# Side-chain replacements in a nanobody designed against UPF0235 protein A2W34_04650

Target, bacterial UPF0235 protein A2W34_04650: MGRLRLHVTPGAREEGIAGWRGESLRLKVRERPQKGRANEAVIRLLARRLGIPRASIGIVHGAGSRDKLVEVEGFSDEELRSGLGPAAH

Starting nanobody (both chains numbered sequentially): QVQLQESGGGLVQAGGSLRLSCAASGSVSRIYVVGWYRQAPGKQRELLASIFESGLTKYADSVKDRFTISRDNAKNTVYLQINSLKPEDTAVYYCNSNFAVEDDDEGSYWGQGTQVTVSS

This is the structural model for those sequences.
């Protein structure tokens, strides 16, 4: 099970993955930082980008914080870095 | 709206090879990951291989020595090379993208697939 550190910007005009900064992946979601709404958007965004069910992703720390730690079933840390990294050309 | 179309299946003798194609068409949204799946009669659909926009590939243990997933970005096509085929590989083969995983239990975005039949 891989671990992924996130820095989440809620209430953004555009949703998406904004890239890696050190060991943290920066995410933007449109949802406000209300209980659970931004977190659901984070999980949905990651599940789509990794091609896995939302149930495979859990926020294990920082549910009420912009800085979160998630665990992802079926991926190593290295695979998360690569799978969520920039496009290969 | 993106459509993924499978092709390249057929009847092949055991030990043979096929190259399956998954062509993207329509209003092409960005596709972050493509997976190849198969389903034999009476069995659950299984994920065989995935290829990510970043170039990362992942394989099921059952096929990692015999199957290779690749992508031609100029043609918007993902391939699955399937070698050393066995009768047990007989199935309908499907490709699918990141948006279909949310609905996977119910097959809402699965097409007809391409039949692979391996004779002994």
């Amino acid at each position: 099970m891989g671990r992924l550190r996130l820095h989440v910007t809620p209430g953004a005009r555009e949703e998406g993955i904004a890239g890696w900064r050190g060991e943290s992946l920066r995410l933007k979601v449109r949802e406000r930082p209300q209980k659970g709404r931004a977190n659901e958007a984070v999980i949905r965004l990651l599940a789509r980008r990794l091609g896995i069910p939302r149930a495979s992703i859990g926020i294990v720390h920082g549910a009420g914080s912009r800085d979160k730690l998630v665990e992802v079933e079926g991926f190593s840390d290295e695979e998360l870095r690569s799978g969520l990294g920039p496009a290969a050309h | 709206q993106v459509q993924l179309q499978e092709s390249g299946g057929g009847l092949v003798q055991a030990g043979g090879s096929l190259r399956l194609s998954c062509a993207a068409s329509g209003s092409v949204s960005r596709i972050y990951v493509v997976g190849w799946y198969r389903q034999a009669p009476g069995k659950q659909r299984e994920l065989l291989a995935s290829i990510f926009e970043s170039g990362l590939t992942k394989y099921a243990d059952s096929v990692k020595d015999r199957f290779t997933i690749s992508r031609d970005n100029a043609k918007n096509t993902v391939y699955l090379q399937i070698n050393s085929l066995k009768p047990e590989d007989t199935a309908v083969y499907y490709c699918n993208s990141n948006f279909a995983v949310e609905d996977d239990d119910e097959g809402s975005y699965w097409g007809q697939g391409t039949q692979v039949t391996v004779s002994s």

All structures and binding effects described here were computed, not measured.

## 1. S54K/E102V

Binder S54, in CDR2, hydrogen-bonded to the backbone of target S82, while E102, in CDR3, only grazed target R54. The predictions marked S54K/E102V as a large loss for binding, with no reliable placement on the target. Lysine may have been too long for serine's close backbone contact, although the two replacements could not be separated. The starting design remained the parent.

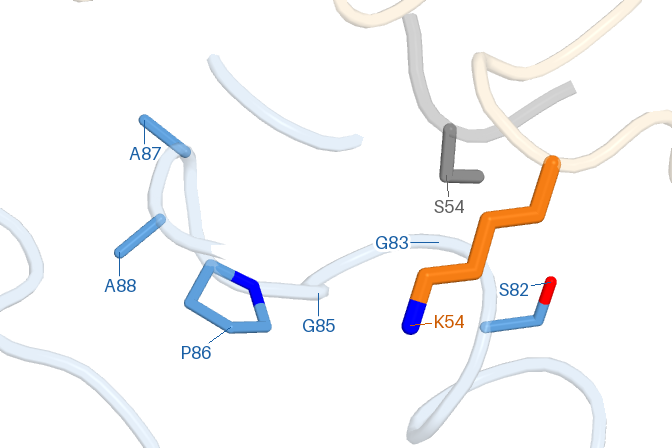
S54K near target S82, G83 and G85–A88, with the old side chain gray, the new one orange and target residues blue. Each close-up shows one of several predicted models, with close polar atoms joined by dashes; the text goes by what most predictions agree on, which may be fewer bonds.

## 2. Y32F/V33A

In CDR1, Y32 lay against target R49 and hydrogen-bonded to it, and V33 lightly touched target R48–G51. Compared with the parent, the computed outcome of Y32F/V33A was strongly negative for binding. No dependable complex emerged. The mutant lacked both a hydroxyl and some hydrophobic bulk, and did not reveal which mattered.

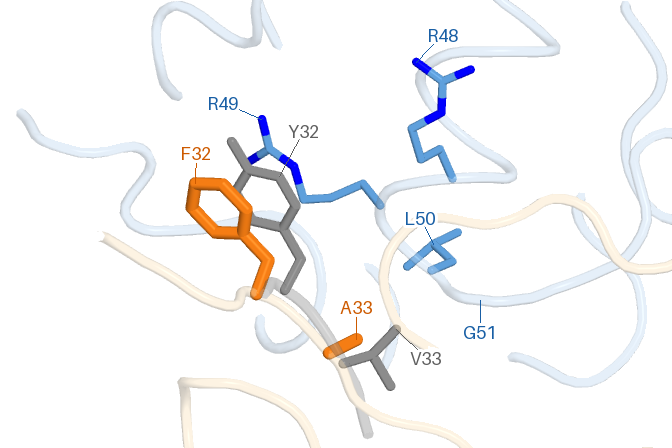
Y32F/V33A beside target R48, R49, L50 and G51.

## 3. K58H

K58, in CDR2, formed a salt bridge with target E79, rested against F75 and E79, and hydrogen-bonded to the G74 backbone. The K58H mutant was predicted to bind far more weakly than the parent, and its position was uncertain. Histidine, shorter and mostly uncharged, probably could not reproduce lysine's reach or its pairing with the carboxylate.

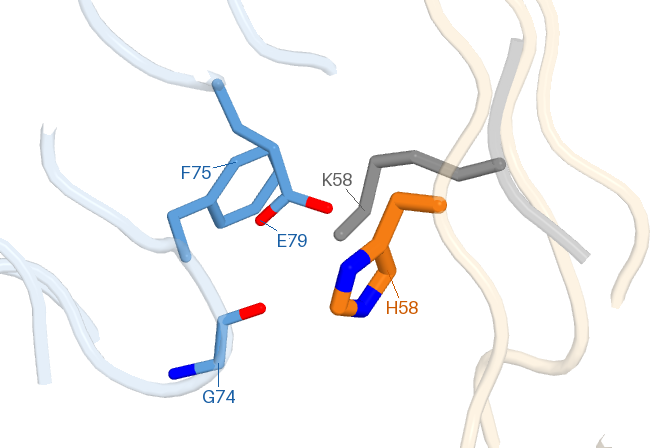
K58H with target G74, F75 and E79.

## 4. V101A

V101, in CDR3, had no consistent contact with the target. In the V101A mutant, the modelled interaction was essentially preserved. Alanine just brushed target R48, suggesting that this side chain contributed little. The parent was retained.

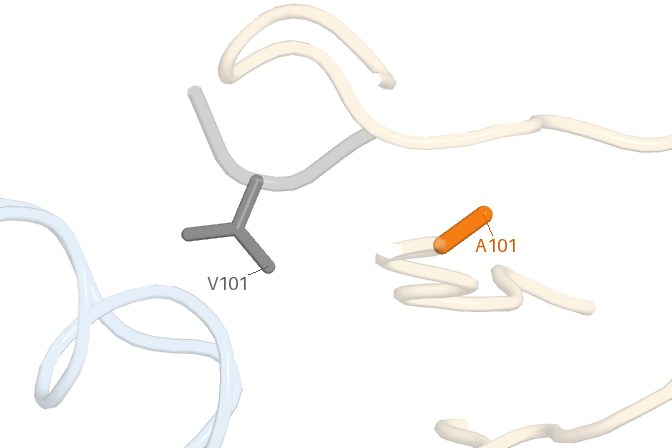
V101A, with the old binder laid onto the new pose and no target residue near enough to draw.

## 5. L56P/E106D

L56, in CDR2, packed against target E79 and S82, whereas E106, in CDR3, made no lasting contact. By the model's reckoning, L56P/E106D was a stronger binder than the parent. P56 kept the S82 contact and D106 grazed target R48. Binder S54 also gained a hydrogen bond to the target G83 backbone and contact with G85. Proline may have held CDR2 in a better-fitting shape, though this pair alone could not assign credit. The mutant became the parent.

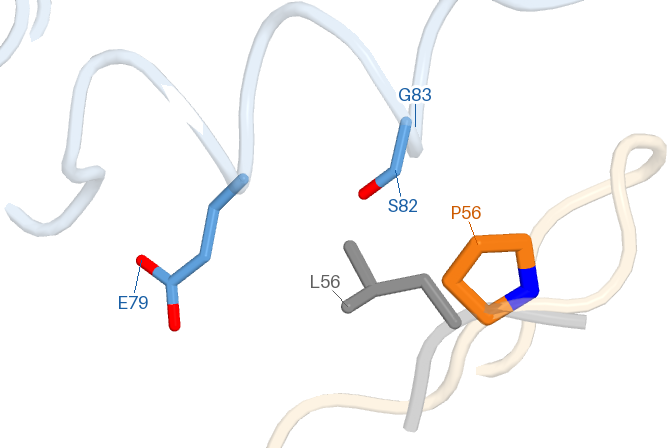
L56P next to target E79, S82 and G83.

## 6. Y32E

In the new parent, Y32 packed against target R49 without the earlier hydrogen bond. Predicted binding after Y32E was much weaker, and no convincing pose was found. Although glutamate can pair with arginine, its charge apparently could not substitute for the broad surface of a ring.

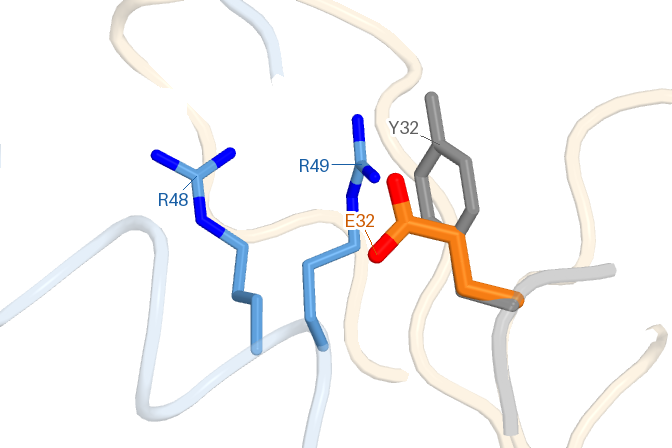
Y32E near target R48 and R49, with the mutant laid onto the parent's pose.

## 7. Y32L/F52L

Y32 contacted target R49, and F52, in CDR2, sat against target L50, F75 and G83. The calculations counted Y32L/F52L as a heavy loss for binding and left its placement unresolved. Leucine is hydrophobic but smaller than either aromatic residue and not flat, so packing may have suffered at one or both sites.

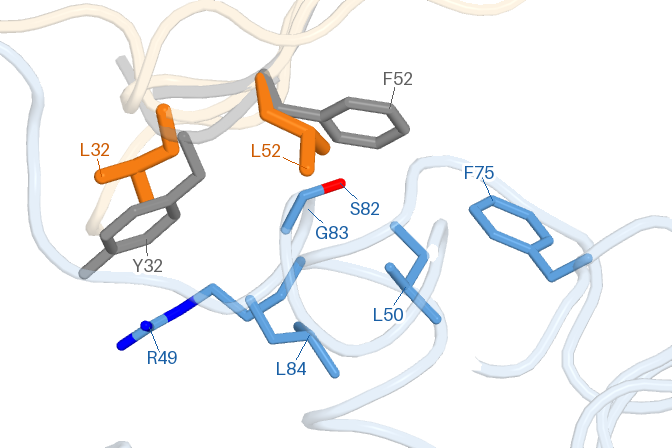
Y32L/F52L laid onto the parent's pose, with target R49, L50, F75 and S82–L84.

## 8. Y32F/V33I

Y32 rested on target R49, and its neighbor V33 on target L50. Relative to the parent, the computed effect of Y32F/V33I on binding was sharply negative. Yet F32 still met R49, and I33 reached both L50 and G51, so the contacts did not explain the decline. Isoleucine's extra carbon might have crowded the site, but neither replacement was isolated here.

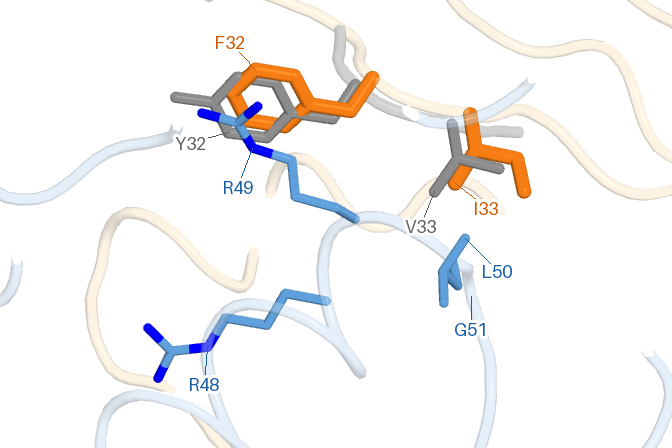
Y32F/V33I alongside target R48–G51.

## 9. E53D

E53, in CDR2, lay against target A87 and shared a backbone-to-backbone hydrogen bond with A88. The E53D mutant was expected to bind more weakly than the parent. Aspartate kept both contacts, but binder N98, in CDR3, lost its hydrogen bond to the target R48 backbone. A like-charge approach between binder R30 and target R49 also disappeared. The shorter side chain may have shifted the binder enough to disturb distant contacts.

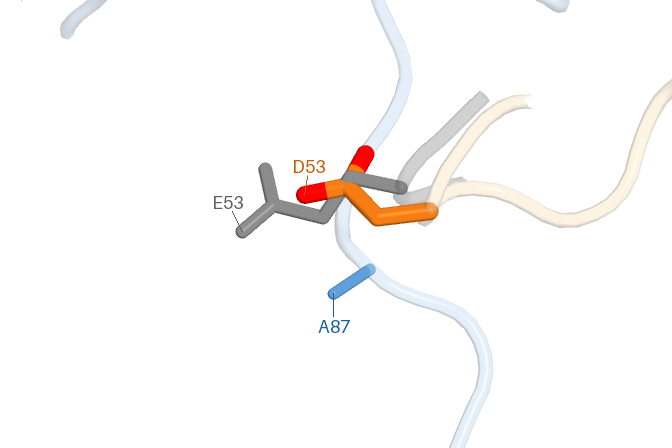
E53D beside target A87.

## 10. S54R

S54 hydrogen-bonded to the backbone of target S82 and G83 and touched G85. In the S54R mutant, the predicted interaction was greatly weakened, with no trustworthy arrangement of the chains. Together with the earlier lysine mutant, this suggested that a long, positive side chain fitted poorly where a small hydroxyl met the end of the target helix.

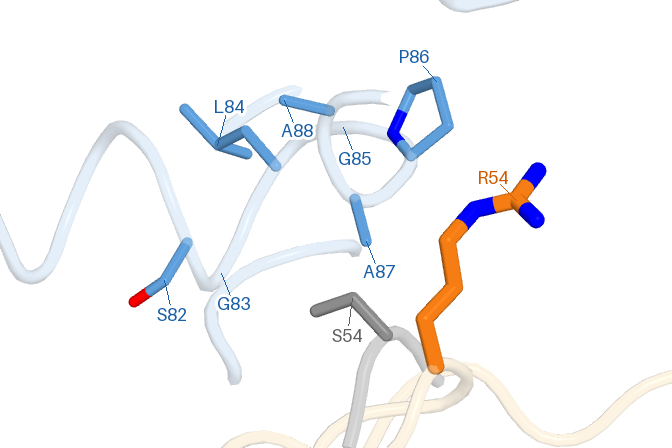
S54R with the target stretch from S82 to A88.

## 11. Y32F

The ring of Y32 lay against target R49. According to the model, Y32F alone made a stronger binder than the parent. F32 kept that packing, and no new contact explained the gain; a hydroxyl with no target partner may simply have been unhelpful. The result implicated V33I in the decline of mutant 8 and, less directly, V33A in that of mutant 2. Y32F was carried forward.

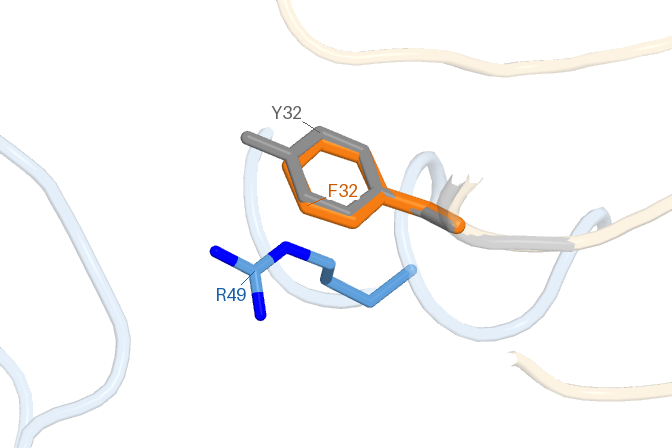
Y32F against target R49.

## 12. P56L

P56 packed against target S82. Computed binding after P56L, which restored the original residue, was weaker. Leucine touched target E79 instead. Binder S54 gained a hydrogen bond to S82 but lost its G83 bond and G85 contact, and the like-charge approach of binder R30 to target R49 vanished. This supported the inference that proline helped by positioning S54, and P56 was kept.

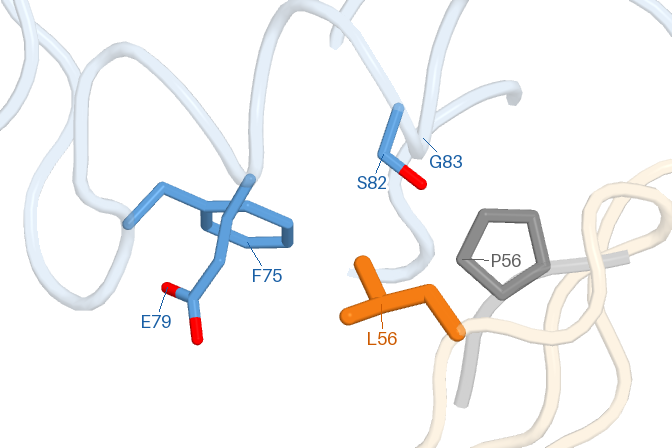
P56L among target F75, E79, S82 and G83.

## 13. E53Y

E53 met target A87 and paired with A88 through the backbone. In the predictions, E53Y amounted to a major loss for binding, and the complex was poorly defined. A backbone bond needs no particular side chain in principle, but the bulky ring may have obstructed the close approach it requires.

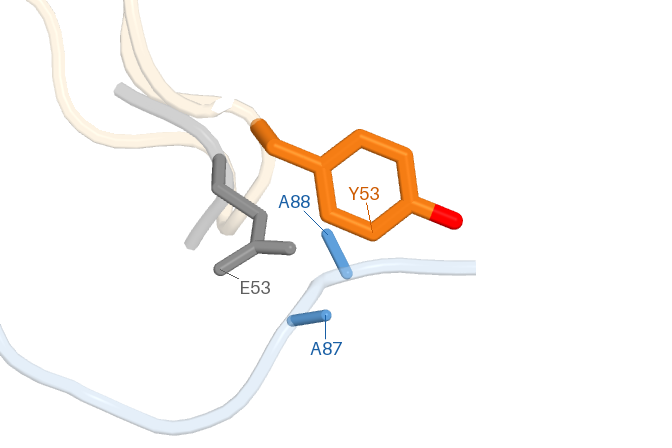
E53Y near target A87 and A88, with the mutant laid onto the parent's pose.

## 14. E53G/S54A

E53 and S54 together engaged target S82, G83, G85, A87 and A88. Set against the parent, E53G/S54A was computed to be strongly unfavorable for binding. No credible pose resulted. Alanine lacked serine's hydrogen-bonding hydroxyl, and glycine may have loosened the loop; either could have been responsible.

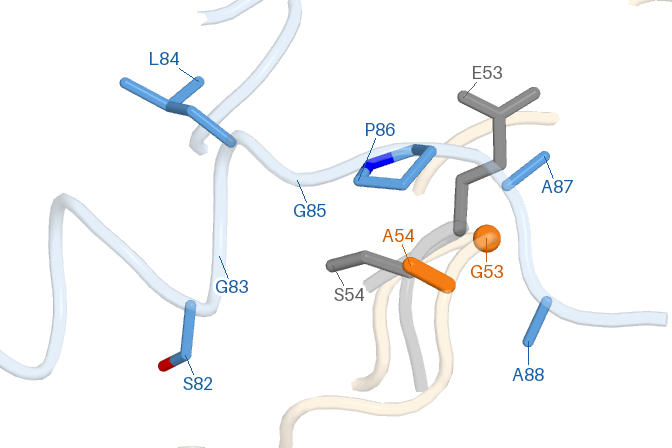
E53G/S54A laid onto the parent's pose, with target S82–A88.

## 15. V34T

V34, in CDR1, made no persistent target contact. The V34T mutant was predicted to bind more strongly than the parent. Threonine likewise stayed off the target, but F32 gained packing against target R48, and the backbone of D106 hydrogen-bonded to that arginine. The similarly shaped, more polar side chain presumably acted indirectly, by adjusting nearby loops. This mutant became the parent.

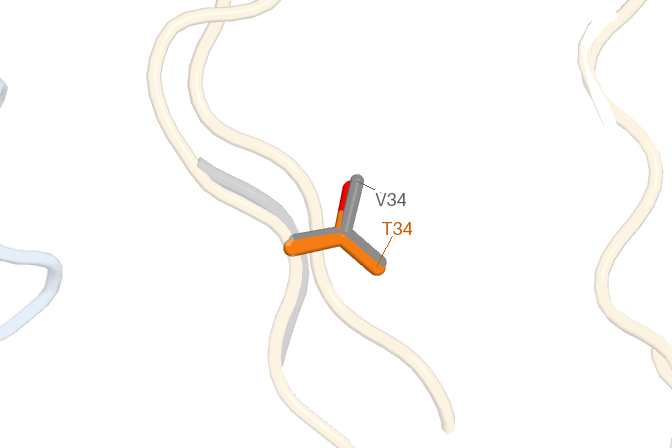
V34T, with no target residue close enough to be drawn.

## 16. D103G

D103, in CDR3, had no regular partner on the target. In the D103G mutant, the modelled interaction was about unchanged. Glycine made no stable contact either, so the acidic side chain appeared dispensable. The replacement was not adopted.

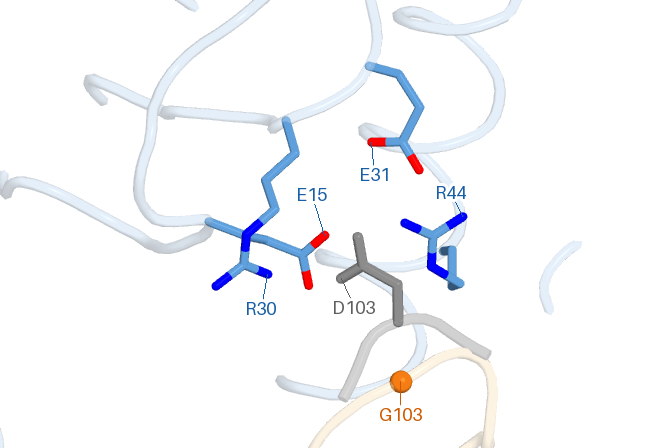
D103G shown with target E15, R30, E31 and R44.

## Final design and the target's preferences

The best design was mutant 15, which carried Y32F/V34T/L56P/E106D. It had a confidently modelled interface and was predicted to bind far better than the starting nanobody.

Final sequence: QVQLQESGGGLVQAGGSLRLSCAASGSVSRIFVTGWYRQAPGKQRELLASIFESGPTKYADSVKDRFTISRDNAKNTVYLQINSLKPEDTAVYYCNSNFAVEDDDDGSYWGQGTQVTVSS

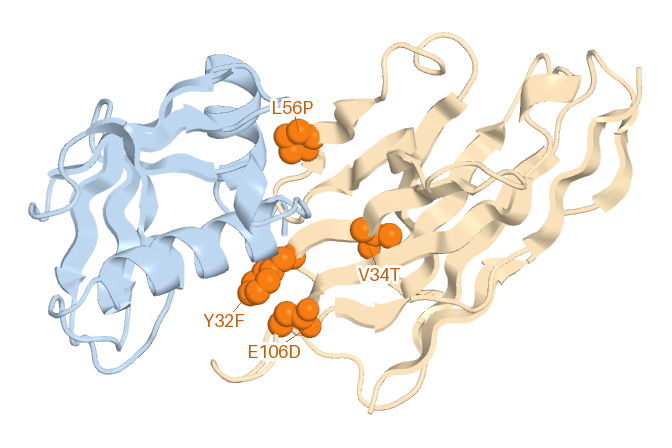
The final complex, with the target pale blue, the binder pale orange and side chains that differ from the start as orange spheres.

Against target R48–L50, the predictions favored an aromatic ring at binder position 32, phenylalanine over tyrosine, and valine at 33, where neither alanine nor isoleucine appeared to fit. Threonine at 34 helped without touching the target. Binder N98 hydrogen-bonded to the target R48 backbone, and the backbones of D105 and D106 also bonded to R48. However, N98 and D105 were never varied, and E106D was never tested alone.

In CDR2, the predictions favored glutamate at 53 beside target A87 and A88, a small hydroxyl-bearing serine at 54 for the S82 and G83 backbone, and proline at 56. They also favored the long, positive lysine at 58 for target G74, F75 and E79. Binder F52 supplied aromatic packing against target L50, F75 and G83, although it was replaced only as part of a pair.

The models argued against a negative charge in place of the ring at 32, a shorter or aromatic residue at 53, long basic residues at 54, leucine at 56 and histidine at 58. Trimming the side chains at 101 and 103 made little predicted difference.